Nanobody variants against a Pseudomonas DUF2513 domain-containing protein

The target was a DUF2513 domain-containing protein from Pseudomonas: MFRDLKLVKRVLIWLEENSPLSGVRRDELREGLLVTVSDSASFDYQLDLLTGGGFVRREPSLAGSDCFKLTWSGHDLLDRLNKES

The starting nanobody, numbered sequentially along its chain, was: EVQLVESGGGLVQPGRSLTLSCAASGFNISFVTMGWYRQAPGKQRELVAAIGVNDTNYADSVKGRFTISRDNAKNSIYLQMNSLRPEDTALYYCALLERGRWRDGPYEVIYWGQGTQVTVSS

Folding the sequences together gives this model.
């Protein structure tokens, strides 16, 4: 598995534009990015890298599924990726 | 497997109202941006309205007259068109949208519907 900066950028854009204050579940984000079954493992890998790097925060929810929120550093990463286009 | 099916078009008199519907299948509209485009004869397709997860956006020419909405339970979006004018005559398309490359730029259309005709004439 490799870093996919195009998919990373799509994740960050979606979270900045659409995420509620409580965050979003992994399956909701996957649906919002139209991730196919064949791309699901790569998507999970990118989200885990972003989380481990502190660009996305994973938090437990009352429903028992983790929610994901964009962090300050995640916004900074998106700003940098947007400039490199 | 993704389908967008528009309905509700027709012939109406100026000043009247019409509601367009778009039923989506193959994906969950709750987490995506959807929109309505229109194409008048001899013109390019133009964005009329977009509805994201938390916001809406309208073309200046329709602000205050048109309202985009969604019903997540029916997996459908709508366009309420009030105070219709002859210049609103066009083929109206439902579209699935994304901003994957452009944070602040135009939407990319991922899928188009087939279109529904709206004709505003005396």
């Amino acid at each position: 598995m490799f870093r996919d900066l195009k998919l990373v950028k799509r994740v960050l854009i979606w979270l900045e534009e659409n995420s509620p204050l409580s965050g979003v579940r992994r399956d909701e984000l996957r649906e919002g990015l139209l991730v196919t079954v064949s791309d699901s493992a790569s998507f999970d890998y990118q989200l885990d890298l972003l989380t481990g790097g502190g660009f996305v925060r994973r938090e437990p929810s009352l429903a028992g599924s983790d929610c994901f929120k964009l962090t300050w550093s995640g916004h900074d990463l998106l700003d940098r990726l947007n400039k490199e286009s | 497997e993704v389908q967008l099916v528009e309905s509700g078009g027709g012939l109406v008199q100026p000043g009247r109202s019409l509601t367009l519907s778009c039923a989506a299948s193959g994906f969950n509209i709750s987490f995506v941006t959807m929109g309505w485009y229109r194409q008048a004869p001899g013109k390019q397709r133009e964005l009329v309205a977009a509805i994201g997860v938390n916001d809406t956006n309208y073309a200046d020419s329709v602000k205050g007259r048109f309202t985009i909405s969604r019903d997540n339970a029916k997996n459908s979006i709508y366009l309420q068109m009030n105070s219709l004018r002859p210049e609103d005559t066009a083929l109206y398309y439902c579209a699935l949208l994304e901003r994957g490359r452009w944070r602040d730029g135009p939407y990319e259309v991922i899928y188009w519907g087939q279109g529904t005709q709206v004709t505003v004439s005396s």

All structures and effects on binding were computed with a model, and none was measured.

1. The first design combined N28Y in CDR1 with R103E in CDR3. N28 had hydrogen-bonded to target E31, while R103 had formed salt bridges with target E16 and D79 and rested against L78 and N82. The design was predicted to bind far worse than the starting sequence. It had no reliable bound structure, but placing a glutamate between two target acids probably turned attraction into repulsion.

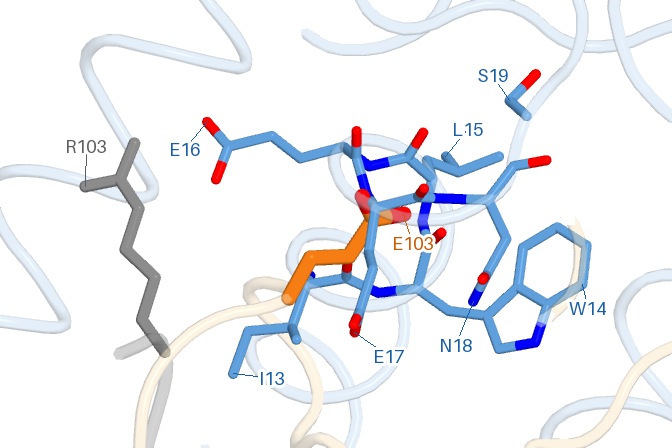
R103E overlaid on the starting pose, with the old side chain gray, the new one orange and target residues I13 to N18 and S19 blue. Only one of the repeated predictions is pictured each time, with dashes for its possible hydrogen bonds; the text goes by what most predictions agree on, which may be fewer bonds.

2. R99K and R103D changed two arginines of the starting sequence, which had paired with target E17 and with target E16 and D79, respectively. The mutations were predicted to be very harmful. No dependable pose emerged. Lysine retained the positive charge, making the reversal at 103 the likelier cause, although neither mutation was tested alone.

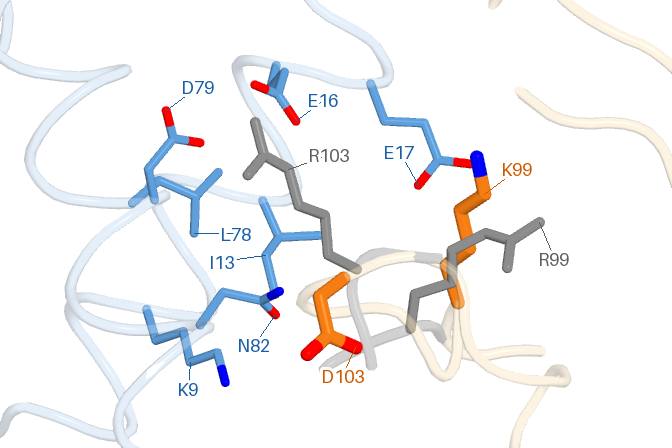
R103D and R99K overlaid on the starting pose, near target E16, E17 and D79.

3. R99Y removed the arginine paired with target E17, and G100S replaced a glycine that had grazed target K9, R10 and I13. Predicted binding was much worse. The nanobody could not be placed with confidence; the lost charge or reduced backbone freedom in CDR3 may have been responsible.

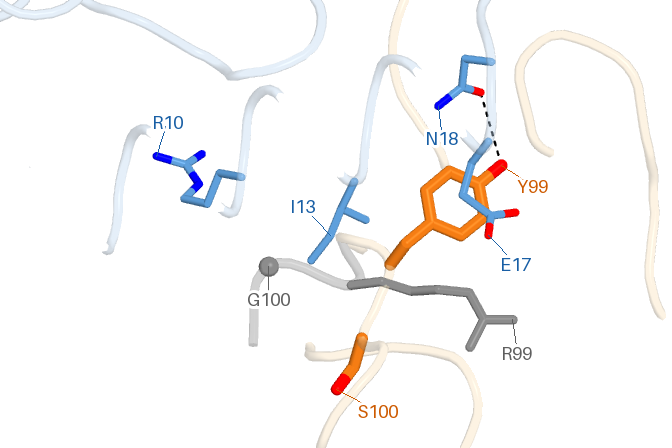
R99Y and G100S with target R10, I13, E17 and N18.

4. R99E and G100E put acids at the same positions, previously beside target E17 and target K9, R10 and I13. This pair was also predicted to be very harmful. Its contacts remained uncertain, though a glutamate at 99 would be expected to repel target E17.

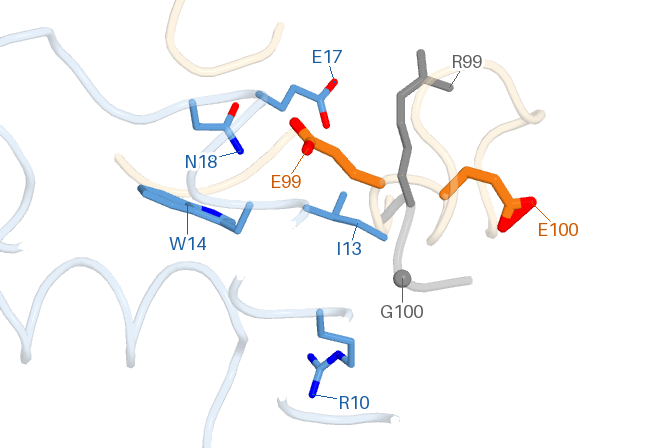
R99E and G100E superimposed on the starting pose, near target R10, I13 and E17.

5. V32Y enlarged a CDR1 valine that had sat against target G32 and L34, and R103L replaced the arginine bridging target E16 and D79. The design was predicted to bind far worse, and no trustworthy complex resulted. Leucine could not form salt bridges, and tyrosine may have been too bulky for the valine's space.

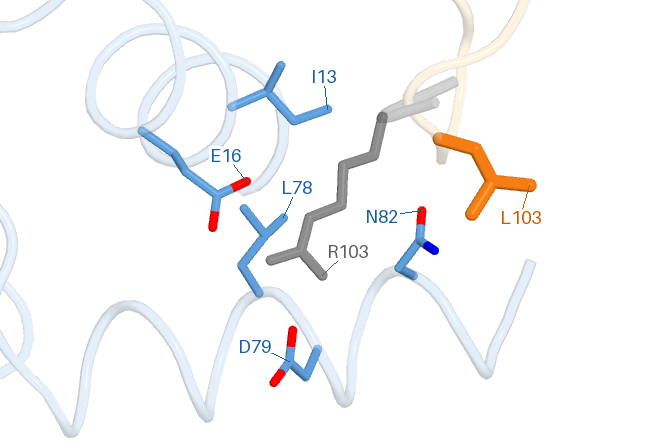
R103L overlaid on the starting pose, among target E16, L78, D79 and N82.

6. N54R in CDR2 was paired with G100T. N54 had hydrogen-bonded to the backbone of target N18, and G100 had lightly contacted target K9, R10 and I13. The mutations were predicted to be helpful, and this design became the parent sequence. R54 lay against target N18, while T100 only brushed target K9 and I13. Arginine's long side chain may have offered more packing surface, but the gain could not be assigned to either mutation.

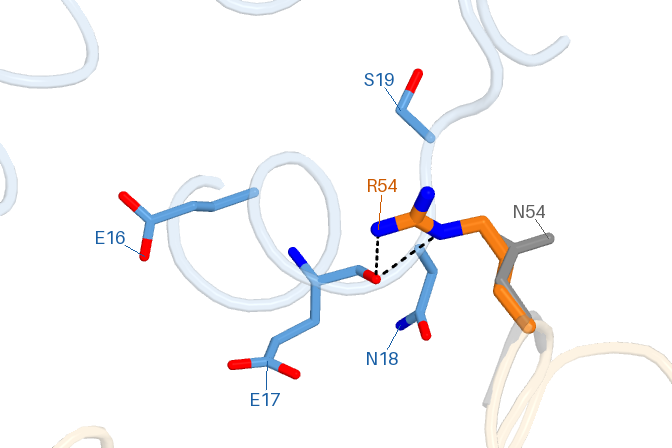
N54R with target E16, E17, N18 and S19.

7. V32L lengthened the side chain touching target G32 and L34, while R99N replaced the arginine that leaned on target E17 and paired with its charge. The design was predicted to bind much worse than the parent sequence. Without a reliable pose, crowding at 32 and the loss of reach and charge at 99 remained only possible explanations.

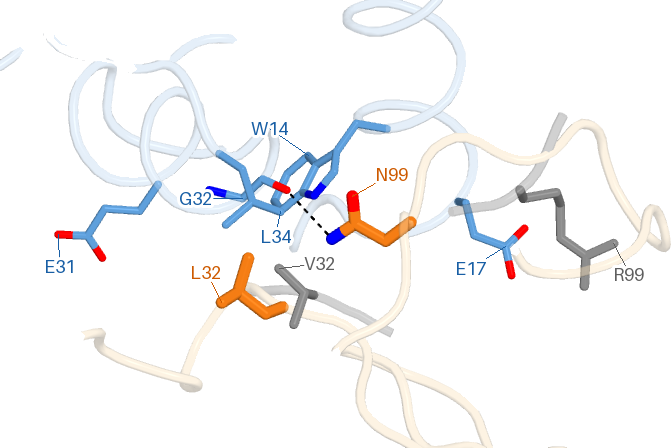
V32L and R99N with target W14, E17, G32 and L34.

8. R54H and R99Q replaced the arginines that had met target N18 and E17, respectively. Together they were predicted to be harmful. H54 stayed against target N18 and hydrogen-bonded to its backbone, while Q99 touched target W14 and E17 and hydrogen-bonded to N18. Binder D55 also no longer sat close to the like charge of target E17. These gains apparently did not make up for removing two positive charges near an acidic surface.

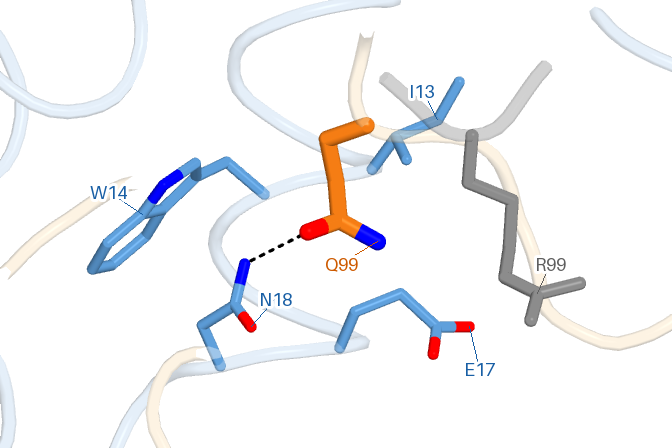
R99Q with target I13, W14, E17 and N18.

9. The next design carried F31E and R101S. F31 had lain against target E28 and E31, with a backbone hydrogen bond to target W14. In this parent sequence, R101 formed salt bridges with target E16 and D79, touched L78 and made a backbone hydrogen bond to N82. Binding was predicted to be far worse. No pose was convincing, but the design had put an acid beside two target acids and removed a partner for two others, either of which could have been costly.

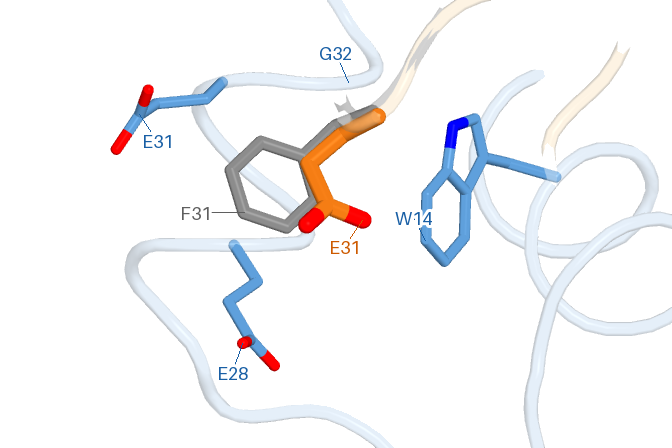
F31E overlaid on the parent pose, near target W14, E28, E31 and G32.

10. R99T and R101Y exchanged the arginines paired with target E17 and with target E16 and D79 for neutral residues. The combination was predicted to be very harmful. Its binding geometry was unresolved; CDR3 had probably lost too much of the positive charge that complemented those acids.

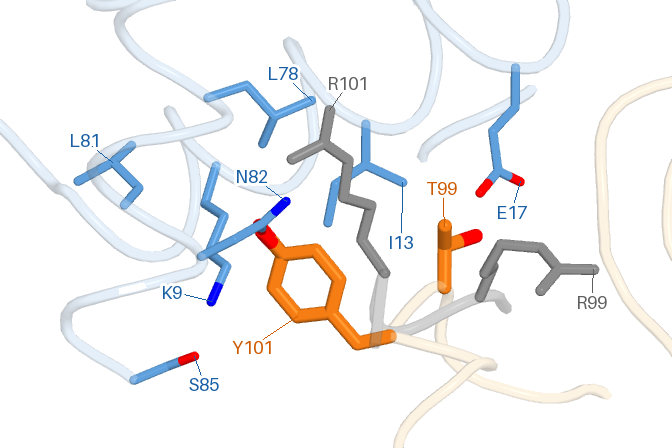
R101Y and R99T with target K9, I13, E17, L78 and N82.

11. G52S changed a CDR2 glycine with no consistent target contact, and W102D changed a CDR3 tryptophan that had only skimmed target N82. The design was predicted to bind far better and became the parent sequence. D102 hydrogen-bonded to target N82, and S52 lightly touched target E17 and N18. Binder V53 gained a backbone hydrogen bond to target N18, R103 gained packing against target I13 and D79, and D55 was no longer close to target E17. The two small polar residues may have let both loops settle more closely, though their contributions were not separated.

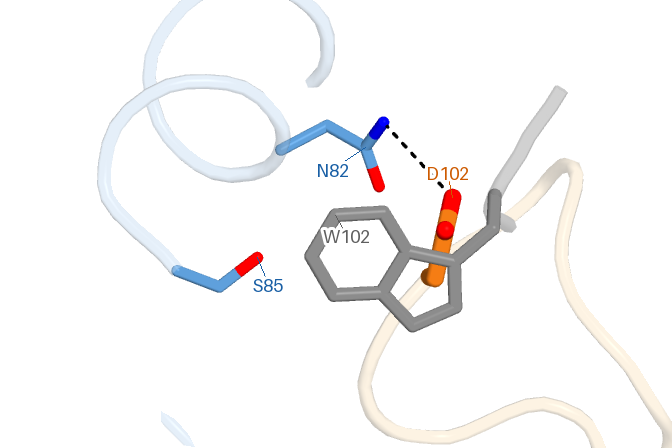
W102D with target N82 and S85.

12. D55R reversed the charge of a residue with no steady contact, and R101K changed one that now made backbone hydrogen bonds to target K9 and S85. The pair was predicted to be helpful and was carried into the parent sequence. K101 kept both bonds, and R55 just reached target E17. Binder S52 gained a hydrogen bond to E17, while R99 lost its salt bridge to it. Replacing an acid with a base near that glutamate plausibly improved the charge match.

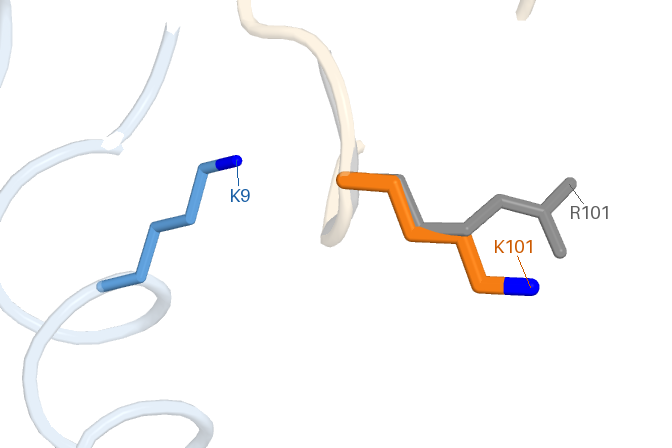
R101K with target K9.

13. V53A trimmed a valine that had packed against target N18 and made a backbone hydrogen bond to it, while D102Y replaced the hydrogen-bond partner of target N82. The design was predicted to bind far worse. A53 still touched N18 but lacked the bond, and Y102 only grazed target K9, I13, N82 and S85. R103 shifted its packing from target D79 and N82 to E16, and S52 lost its bond to target E17 as the R99 salt bridge returned. Like the earlier tryptophan, tyrosine may have fitted poorly at 102, though V53A could have shared the blame.

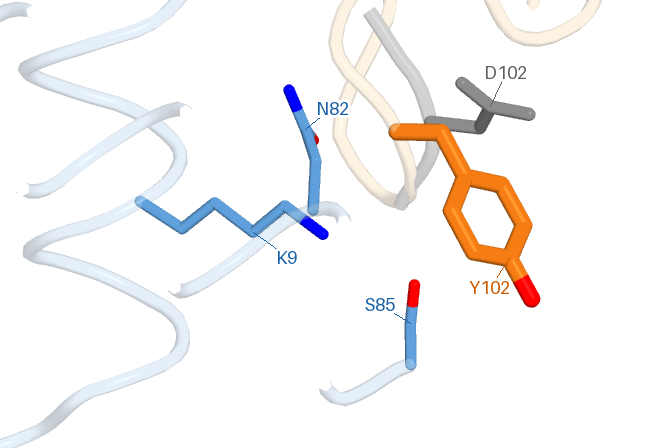
D102Y with target K9, N82 and S85.

14. S52I and R55Q altered two neighbors of target E17: the serine hydrogen-bonded to it and the arginine that brushed it. They were predicted to be very harmful. I52 touched E17 without bonding, Q55 made no lasting contact, and R54 lost its packing against target N18, although R99 paired with E17 again. A branched hydrocarbon was probably a poor substitute for a hydroxyl beside a carboxylate.

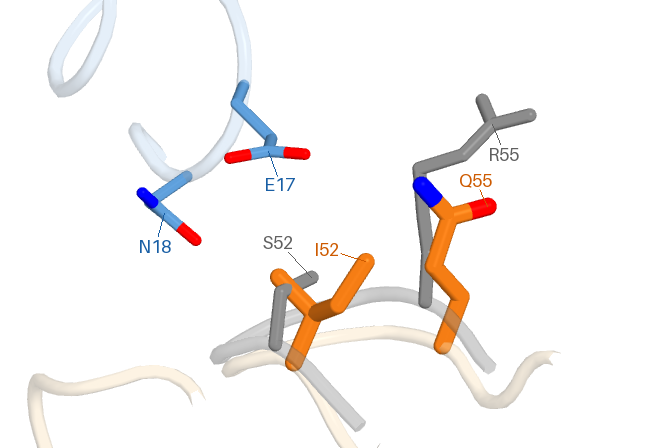
S52I and R55Q with target E17 and N18.

15. V53S and T100S put serines in place of residues that had rested against target N18 and R10, respectively. Predicted binding was much worse. Both serines kept that packing, S53 hydrogen-bonded to the N18 backbone, and binder F31, T33 and R54 gained contacts with target W14, N18 and E17, respectively. However, N28 and F31 lost their contacts with target E31, and V32 lost target L34. The nanobody may have shifted toward N18 at the expense of its CDR1 grip.

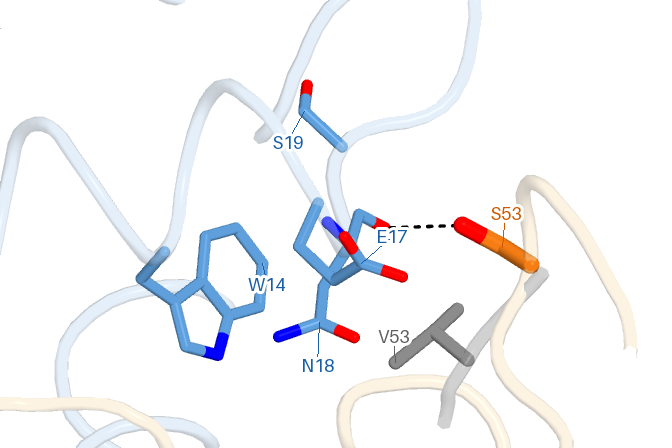
V53S with target W14, E17, N18 and S19.

16. T100N changed the threonine against target R10, and K101V changed the lysine with backbone hydrogen bonds to target K9 and S85. The mutations were predicted to be harmful. Both new residues kept those contacts, so the local picture did not explain the result. Farther away, the R99 salt bridge to target E17 again replaced the S52 hydrogen bond, suggesting a change in seating.

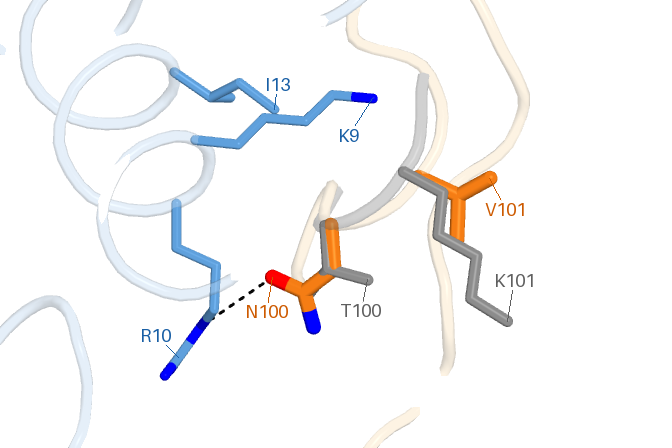
K101V and T100N with target K9, R10 and I13.

17. F31Y added a hydroxyl to the ring lying against target E28 and E31, and T100I replaced the threonine beside target R10. The design was predicted to bind worse. Its contacts, including the backbone hydrogen bond to target W14, were unchanged and offered no explanation.

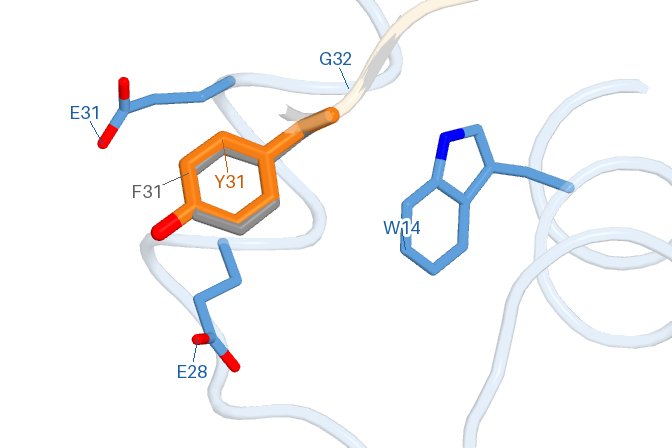
F31Y with target W14, E28, E31 and G32.

Design 12 was the best overall and was predicted to bind far better than the start, with a confidently modelled interface. It carried G52S, N54R, D55R, G100T, R101K and W102D: EVQLVESGGGLVQPGRSLTLSCAASGFNISFVTMGWYRQAPGKQRELVAAISVRRTNYADSVKGRFTISRDNAKNSIYLQMNSLRPEDTALYYCALLERTKDRDGPYEVIYWGQGTQVTVSS

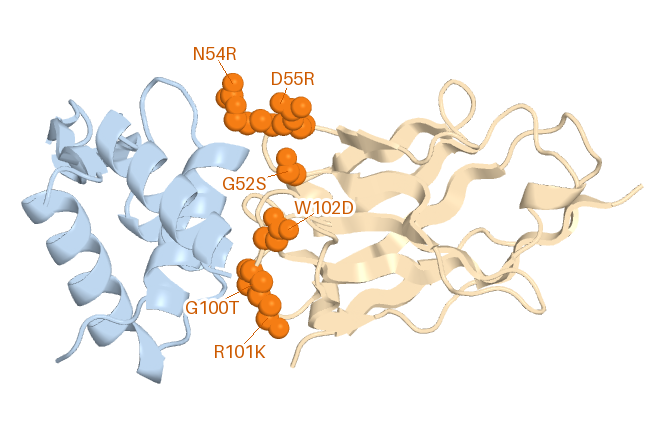
The final complex, with the target pale blue, the nanobody pale orange and the side chains that differ from the start as orange spheres.

The predictions favored a binder that engaged this target with all three loops. In CDR1, F27 and V32 joined L96 of CDR3 as hydrophobic partners for target L34, N28 hydrogen-bonded to target E31, and F31 lay across target E28 and E31. In CDR2, the favored combination was a small hydroxyl at 52 for target E17, valine at 53 and arginine at 54 against target N18, and a positive charge at 55. In CDR3, it was an acid at 98 and threonine at 100 against target R10, lysine at 101 with backbone bonds to target K9 and S85, a small polar residue at 102 for target N82, and arginine at 103 between target E16 and D79. Every design that replaced R99 fared worse, even though the best design lacked its salt bridge.

The predictions disfavored acids at binder positions 31, 99 and 103, larger residues at 32, a bulky hydrophobe at 52, smaller residues at 53 and aromatics at 102. Because all mutations came in pairs, each of these preferences remained an inference.